# Substitutions in a minibinder against a Haematospirillum DNA-binding protein

The target is a DNA-binding protein from Haematospirillum, or possibly one domain of it.

Target sequence: MTSFISRAELFTFLDHLGIKTTTREHAPVFTVEDGAECWADIPGVHCKNLFLRDAGRQNWLLVAPVQRRIDLKTLPDRIGSKRLSFGSADRLWATLGVRPGSVTPFALLNDRQEQSVRVVLDAWMMQQPLLNFHPLENTATTTIAASDLRRFLKSCGHVVSLAVLDPQAVNRVSAPACDTI

Starting binder: MEEEALKELREFIKAIILQYPGGYSLTAEDIKDIIELLKENNPDFARFSDEEFRELFKEVMREMAKQ

This is the structural model for those sequences.
Amino acid sequence: MTSFISRAELFTFLDHLGIKTTTREHAPVFTVEDGAECWADIPGVHCKNLFLRDAGRQNWLLVAPVQRRIDLKTLPDRIGSKRLSFGSADRLWATLGVRPGSVTPFALLNDRQEQSVRVVLDAWMMQQPLLNFHPLENTATTTIAASDLRRFLKSCGHVVSLAVLDPQAVNRVSAPACDTI
Amino acid sequence: MEEEALKELREFIKAIILQYPGGYSLTAEDIKDIIELLKENNPDFARFSDEEFRELFKEVMREMAKQ
């Protein structure tokens, strides 16, 4: 029987790393309109977290600002994956111990031993001072410094890569003509 | 079972939508890409037309907005 970490255990882990955070309680994600006013007072970049699987059975966690358009068709080439699909709720639970709506990089603490998930972080996001993620539950939002997220992921042992996903920030150094059409 | 497959598809759609918080982060282009991935990865889902898929997305999104 696998025992996944609790929110309290997550905060204990962060404390042991000397990582300071602030957490705001709120209504669950699927009541977004009511919760949006509560989140308006939370500083930092709000993020989305896509749990994906590729055709080679590799799990991926893509972390990006909520406003970032994720082009799922070109994403494999950008991150070096095989053809992507969404991970099922059952696979998400078995791998990261969270349910849909609570996907978060903090759940990678559950993957320390298996190292089964590759992590991709939006490059622009990682240049921002503060980022927001659920602390394993969708009834709260935890604010963390971007540099401390990197420290957390390193402590979990995960391979982390940065991706330039903002179309305006991507210079076409060797862009194929089809990208402009 | 066709009824069971539809129930599984609706739950999968809901799980995907929940990864795009605030509704603002899930565009029509995202939905098109998601439909293509779902059909490619699951033969039981491939029998639904793109129009049927788009309607299912709208139904699930409306249900979630009323929560």
């Amino acid at each position: 029987m696998t025992s996944f970490i609790s929110r309290a255990e997550l905060f204990t882990f962060l404390d042991h790393l000397g990582i300071k955070t602030t957490t705001r309680e709120h209504a669950p994600v699927f009541t977004v309109e009511d919760g949006a006013e509560c989140w308006a007072d939370i500083p930092g970049v709000h993020c989305k977290n896509l749990f994906l699987r590729d055709a080679g059975r590799q799990n991926w966690l893509l972390v990006a600002p909520v406003q970032r358009r994720i082009d799922l068709k070109t994403l494999p080439d950008r991150i070096g994956s095989k053809r992507l699909s969404f991970g099922s709720a059952d696979r998400l639970w078995a791998t990261l111990g969270v349910r849909p709506g609570s996907v978060t990089p903090f759940a990678l603490l559950n993957d320390r031993q298996e190292q089964s998930v590759r992590v991709v972080l939006d490059a622009w996001m990682m240049q921002q001072p503060l980022l927001n993620f659920h602390p394993l539950e969708n009834t709260a939002t935890t604010t963390i410094a971007a540099s401390d997220l990197r420290r957390f992921l390193k402590s979990c042992g995960h391979v982390v890569s940065l991706a330039v996903l903002d179309p305006q920030a991507v210079n076409r150094v060797s862009a194929p003509a089809c990208d402009t059409i | 079972m066709e009824e069971e497959a539809l129930k599984e598809l609706r739950e999968f759609i809901k799980a995907i939508i929940l990864q795009y918080p605030g509704g603002y982060s899930l565009t029509a282009e995202d939905i098109k890409d998601i439909i293509e991935l779902l059909k490619e990865n699951n033969p039981d889902f491939a029998r639904f037309s793109d129009e049927e898929f788009r309607e299912l997305f709208k139904e699930v999104m409306r249900e979630m907005a009323k929560q």

All structures and changes in binding described here come from computation, not from experiment.

## The binder's first two helices and their connecting loop

The first variant combines I16M, S25K and N41Y. In the starting binder, I16 rests against target F86, S25 contacts target K48 and V66, and N41 hydrogen-bonds to target R83. The calculation strongly disfavors the combination and finds no reliable binding mode. A lysine beside target K48 may be repelled, and tyrosine may be too bulky to replace N41, but the effects cannot be separated.

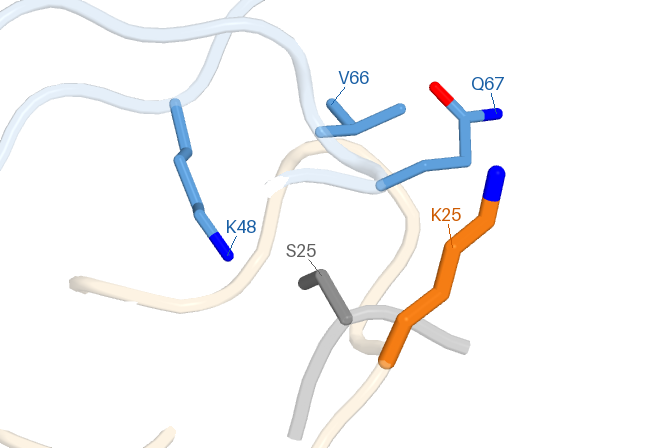
S25K near target K48, V66 and Q67, with the variant overlaid on the earlier pose, the old side chain gray, the new one orange and target residues blue. In every panel, a dashed line is a polar contact in that particular model; the text counts only contacts that most of the models share.

Next come D30K, E36D and E40F, all in helix 2. Binder D30 forms a salt bridge with target R69, while E36 and E40 just reach target K73 and R83. This set is predicted to diminish binding sharply, leaving no trustworthy complex. Removing two acids and adding a lysine plausibly suits this basic stretch of the target poorly.

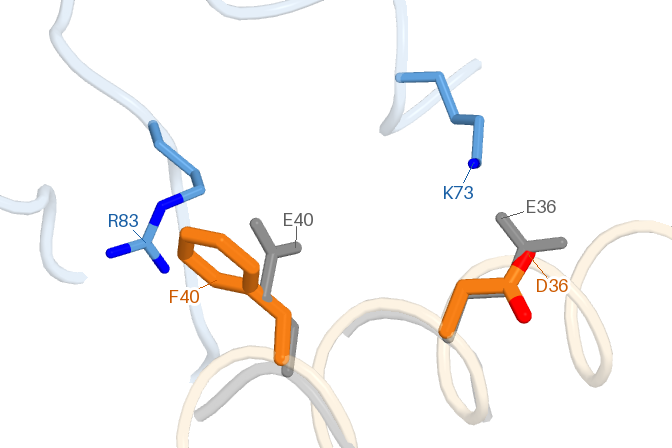
E40F and E36D near target K73 and R83, overlaid on the earlier pose.

L18V, Q19M and Y20D alter consecutive binder residues. L18 touches target F30, P100 and G101, Q19 lies against target L50 and hydrogen-bonds to the F51 backbone, and Y20 meets target L50 and F86. The variant is heavily disfavored, with no dependable placement. Methionine cannot reproduce the glutamine's hydrogen bond, and aspartate brings charge to a greasy surface, so either could contribute.

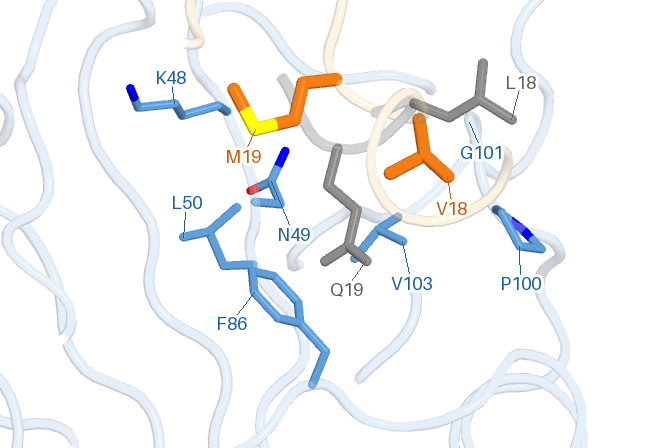
L18V and Q19M near target L50, F86 and P100, overlaid on the earlier pose.

## Helix 1 beside target P100

A15S adds a hydroxyl to a small helix 1 residue that sits against target P100. The calculation favors it, and this variant becomes the current lead. Serine touches the same proline, so the contacts do not explain the gain.

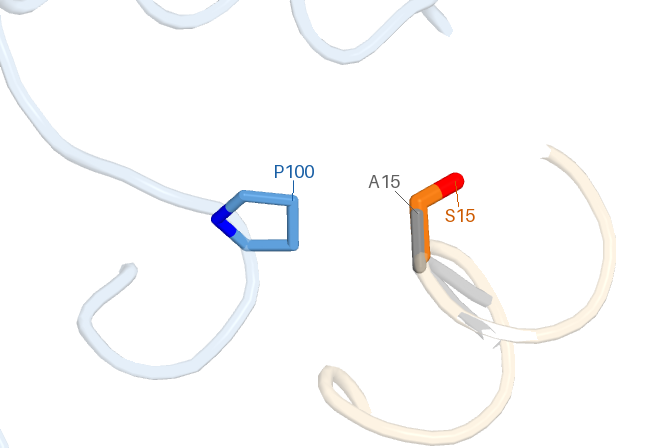
A15S beside target P100.

On that background, F12L, L18I and E29K go in together. Binder F12 leans on target F86, L18 covers target P100 and G101, and E29 pairs with target R69. Predicted binding falls steeply, and the binder has no convincing position. Reversing a charge opposite arginine is one suspect, though both hydrophobic side chains also change shape.

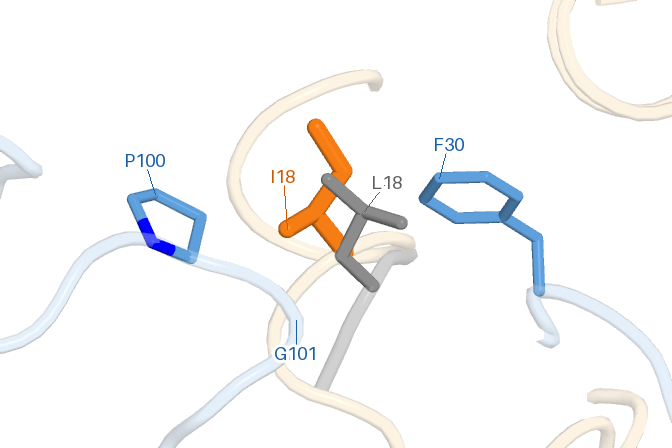
L18I near target F30, P100 and G101.

## The acidic side of helix 2

Another variant carries I16M, D33R and Q67W. Binder I16 contacts target F86, and Q67 contacts target F30. D33 bridges to target R69 and touches L72, but also lies near the target's like-charged D71. The calculation strongly disfavors the trio and cannot settle on a complex. Any relief beside target D71 may be outweighed by facing R69 with another arginine, or by the other substitutions.

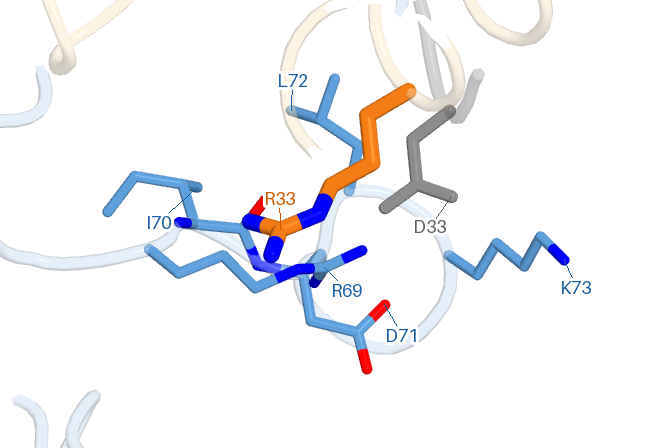
D33R near target R69, D71, L72 and K73, overlaid on the earlier pose.

D30E lengthens an acid that, in the current lead, only grazes target R69 and I70. It is predicted to diminish binding. The glutamate gains a salt bridge to target K48 and lies against R69. Meanwhile, binder Y20 loses target F86, and binder L37 trades target L84 for L72. The new ion pair may come at the expense of hydrophobic packing elsewhere.

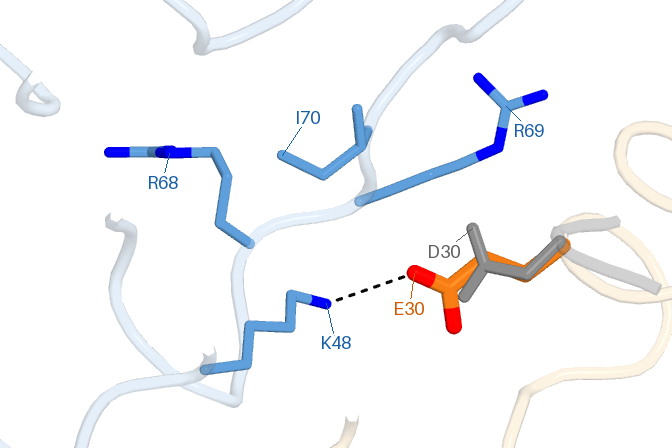
D30E among target K48, R68, R69 and I70.

## Around target L50 and F86

Y20T replaces the binder's loop tyrosine, which spans target K48, L50 and F86. This lone substitution is strongly disfavored, and no credible pose emerges. Threonine is probably too short to cover the surface that the ring does.

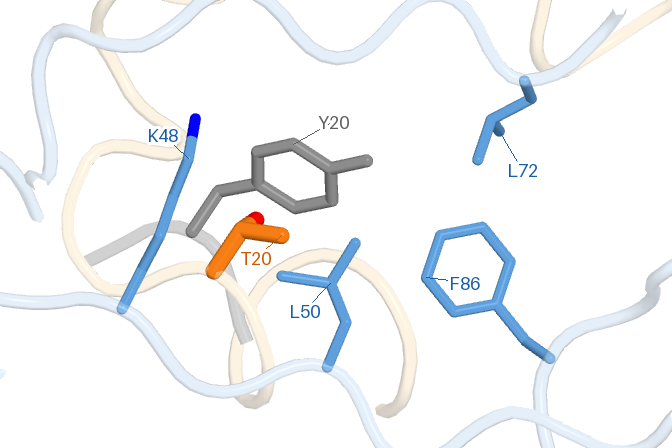
Y20T near target K48, L50, L72 and F86.

Y20V puts a small, wholly nonpolar side chain at the same site. It is predicted to diminish binding greatly. Valine makes no consistent contact with the target, and although binder F12 picks up target G87, binder Q19 loses target L50, L37 loses target F86, and N41 loses its hydrogen bond to the target L84 backbone. Hydrophobicity alone seems insufficient, and the tyrosine's reach may help seat both helices.

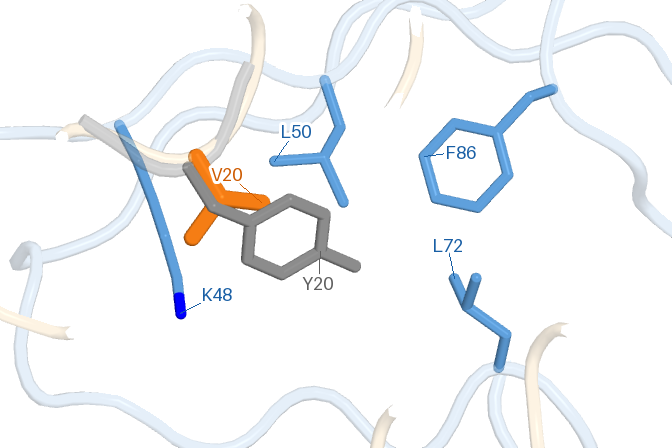
Y20V near target K48, L50, L72 and F86.

Q19E, D33S and N41G change three polar binder residues. Q19 hydrogen-bonds to the target F51 backbone, D33 pairs with target R69, and N41 hydrogen-bonds to target R83 and the L84 backbone. The calculation disfavors this variant by a wide margin, and its placement is uncertain. Glutamate lacks the amide's hydrogen-bond donor, serine has no charge and glycine has no side chain, so several attachments may go at once.

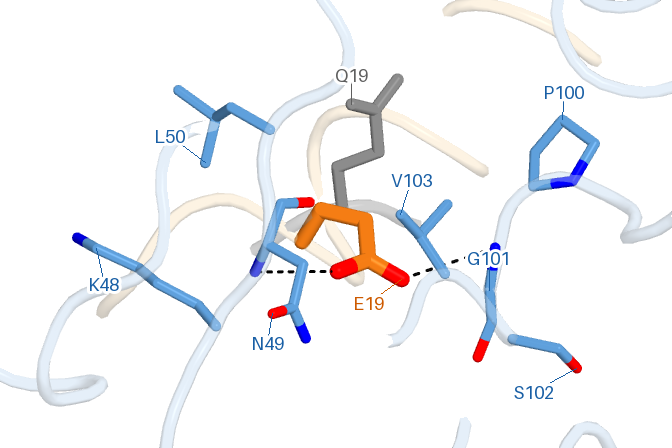
Q19E near target N49, L50, P100 and V103.

I16L swaps the binder's isoleucine against target F86 for its isomer. Predicted binding drops drastically, with no reliable docking. Since size and hydrophobicity hardly change, shape is the likely issue, either against F86 or within the binder's own core. Both I16M variants fit that reading, though they carry other substitutions.

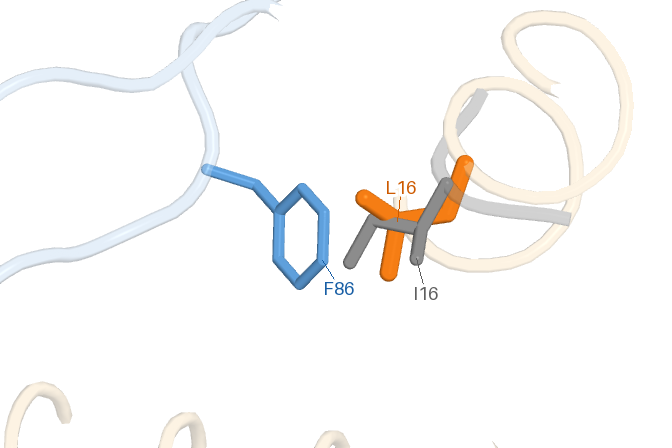
I16L beside target F86.

## The borders of the F86 patch

S25I, D33Q and E40D are tested as a group. Binder S25 now touches target V66, D33 bridges to target R69, and E40 brushes target R83. The group is strongly disfavored and yields no well-defined complex. Glutamine removes the charge at position 33, as serine and arginine did, but none of those substitutions appears alone.

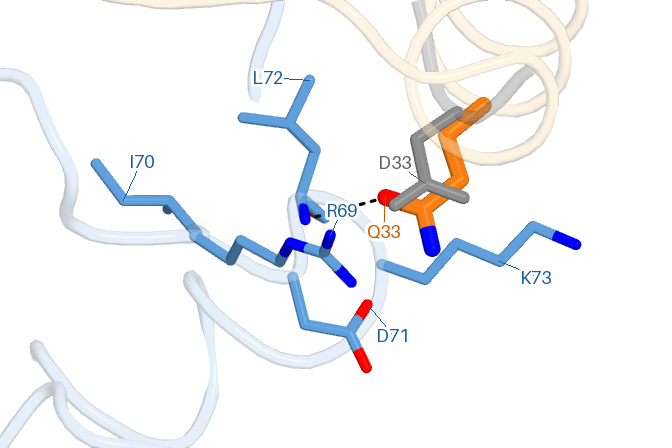
D33Q near target R69, D71, L72 and K73.

The next combination is F12Y, Q19R and Q67G. Binder F12 meets target F86, Q19 engages target L50 and the F51 backbone, and Q67 rests on target F30. A large loss of binding is predicted, without a dependable pose. Arginine may be too long for the glutamine's site, while glycine offers target F30 no side chain.

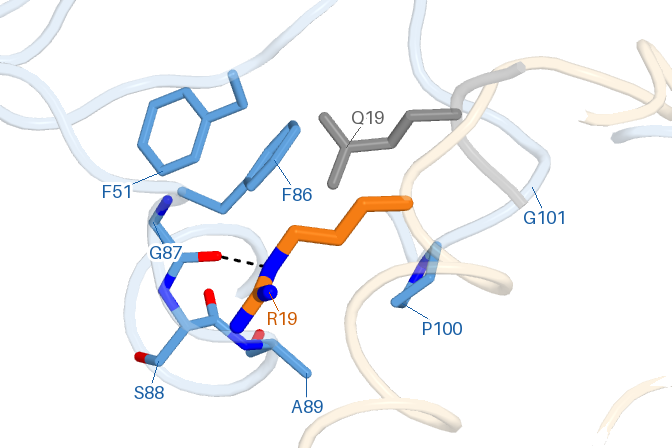
Q19R near target F51, F86, A89 and P100.

F12Y also appears with S25N and D30A. Here the original binder residues contact target F86, target V66 and, lightly, target R69 and I70, respectively. The calculation heavily disfavors this variant and cannot place it with confidence. The added hydroxyl might sit badly near F86, although a larger loop residue or a lost acid could equally be responsible.

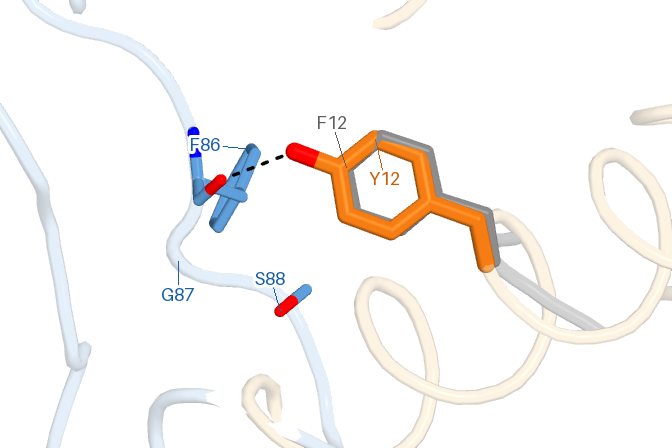
F12Y near target F86, G87 and S88.

E29M, I34L and A65Y span helices 2 and 4. Binder E29 forms a salt bridge with target R69, I34 lies against target F86, and A65 skims target T31. Together they are predicted to diminish binding severely, and no clear binding mode remains. I34L echoes the isomer swap at position 16, but a lost charge and a bulky tyrosine cloud the comparison.

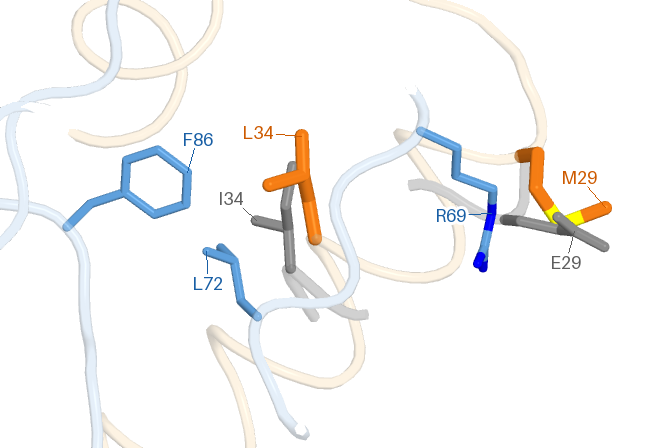
I34L and E29M near target R69, L72 and F86.

## The target's 84–86 strand and the binder's loop

F12M, T27S and L37M come next. Binder F12 touches target F86, T27 has no lasting target contact, and L37 lies along target L84, S85 and F86. The variant is predicted to boost binding and becomes the current lead, retaining A15S.

M37 keeps the strand contacts and also reaches target L72, whereas M12 only grazes target F86 and S88, and S27 stays clear. Binder Q19 gains target V103, S25 regains target K48, and E40 forms a salt bridge with target R83. Flexible methionine may fill the space by L72 better, though no single substitution can take the credit.

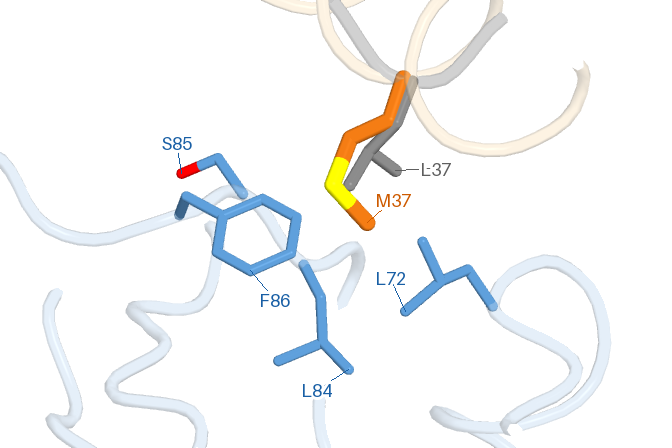
L37M against target L72, L84, S85 and F86.

E8D, Y20F and L26I follow. Of the original binder residues, only Y20 consistently touches the target, at K48, L50 and F86. The calculation disfavors the set. F20 keeps those contacts and the other two remain away from the target, but binder Q19 loses target V103 and S25 loses target K48. Binder K32 also moves away from the like-charged target K73. The ring seems enough to preserve the packing at position 20, so the cost could lie in the missing hydroxyl or in indirect effects of the other substitutions.

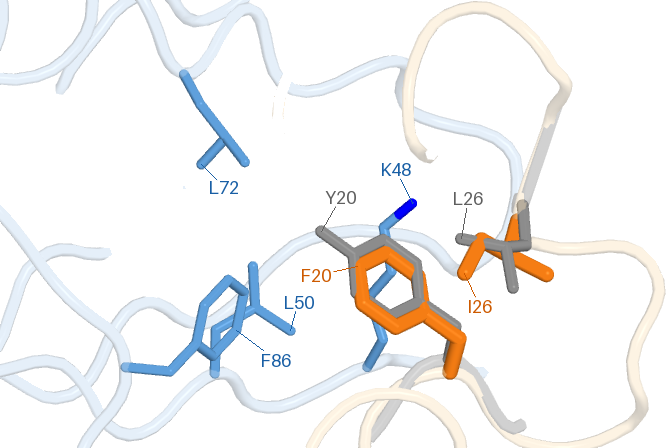
Y20F and L26I near target K48, L50 and F86.

K7R, Y24G and M64L change the periphery. Binder K7 makes no regular target contact, Y24 lightly touches target V32, G35, A36, W39 and V66, and M64 just reaches target F30. This variant is favored by the calculation and becomes the current lead.

L64 sits more firmly on target F30, G24 brushes target V32, K48 and V66, and R7 stays off the interface. Binder L18 loses target G101, S25 loses target K48, and the E40 salt bridge to target R83 disappears. Better packing on F30 or a less crowded loop might outweigh these losses, but the contacts do not settle it.

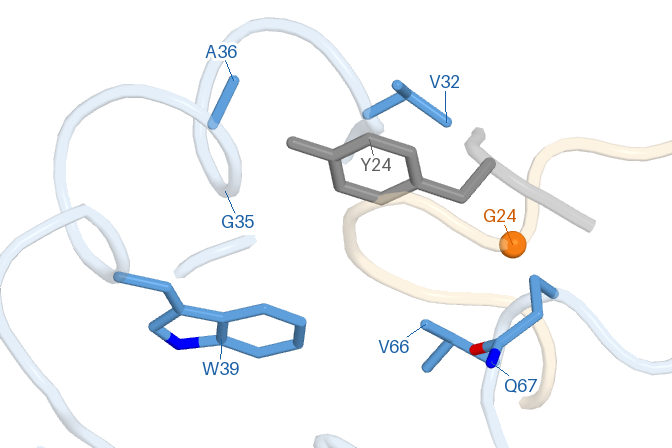
Y24G near target V32, G35, W39 and V66.

## The whole interface

The best design overall carries K7R, F12M, A15S, Y24G, T27S, L37M and M64L. It is predicted to bind far better than the starting design, with a confidently modelled interface.

Final binder: MEEEALRELREMIKSIILQYPGGGSLSAEDIKDIIEMLKENNPDFARFSDEEFRELFKEVMRELAKQ

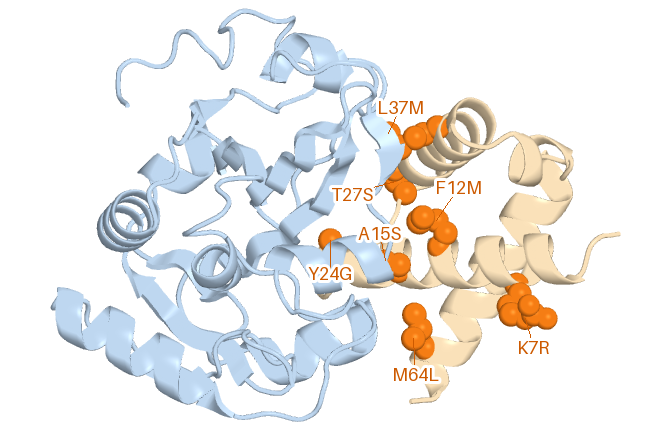
The final complex, with the target pale blue, the binder pale orange and side chains that differ from the start as orange spheres.

The predictions favor a closely fitted hydrophobic center around target L50 and F86. The clearest evidence supports isoleucine at binder position 16 and a large aromatic residue at 20, with tyrosine the best-supported choice. Serine is preferred to alanine at 15, beside target P100. Methionine at 37, reaching target L72 and the 84–86 strand, and leucine at 64, against target F30, both belong to favored combinations, as do M12 and G24.

Around that center, the favored designs keep binder Q19 and N41, whose amides hydrogen-bond to the target backbone at F51 and L84. They also keep an acidic helix 2, with D30 and D33 facing target R69, E36 facing target K73, and E40 beside target R83. Apart from D30, support for these residues comes only from contacts and combined substitutions.

The predictions argue against shrinking Y20, exchanging I16 for leucine and lengthening D30, and less directly against positive charges opposite target R69. Against this target, an extra salt bridge seems not to be worth disturbing the packing around F86.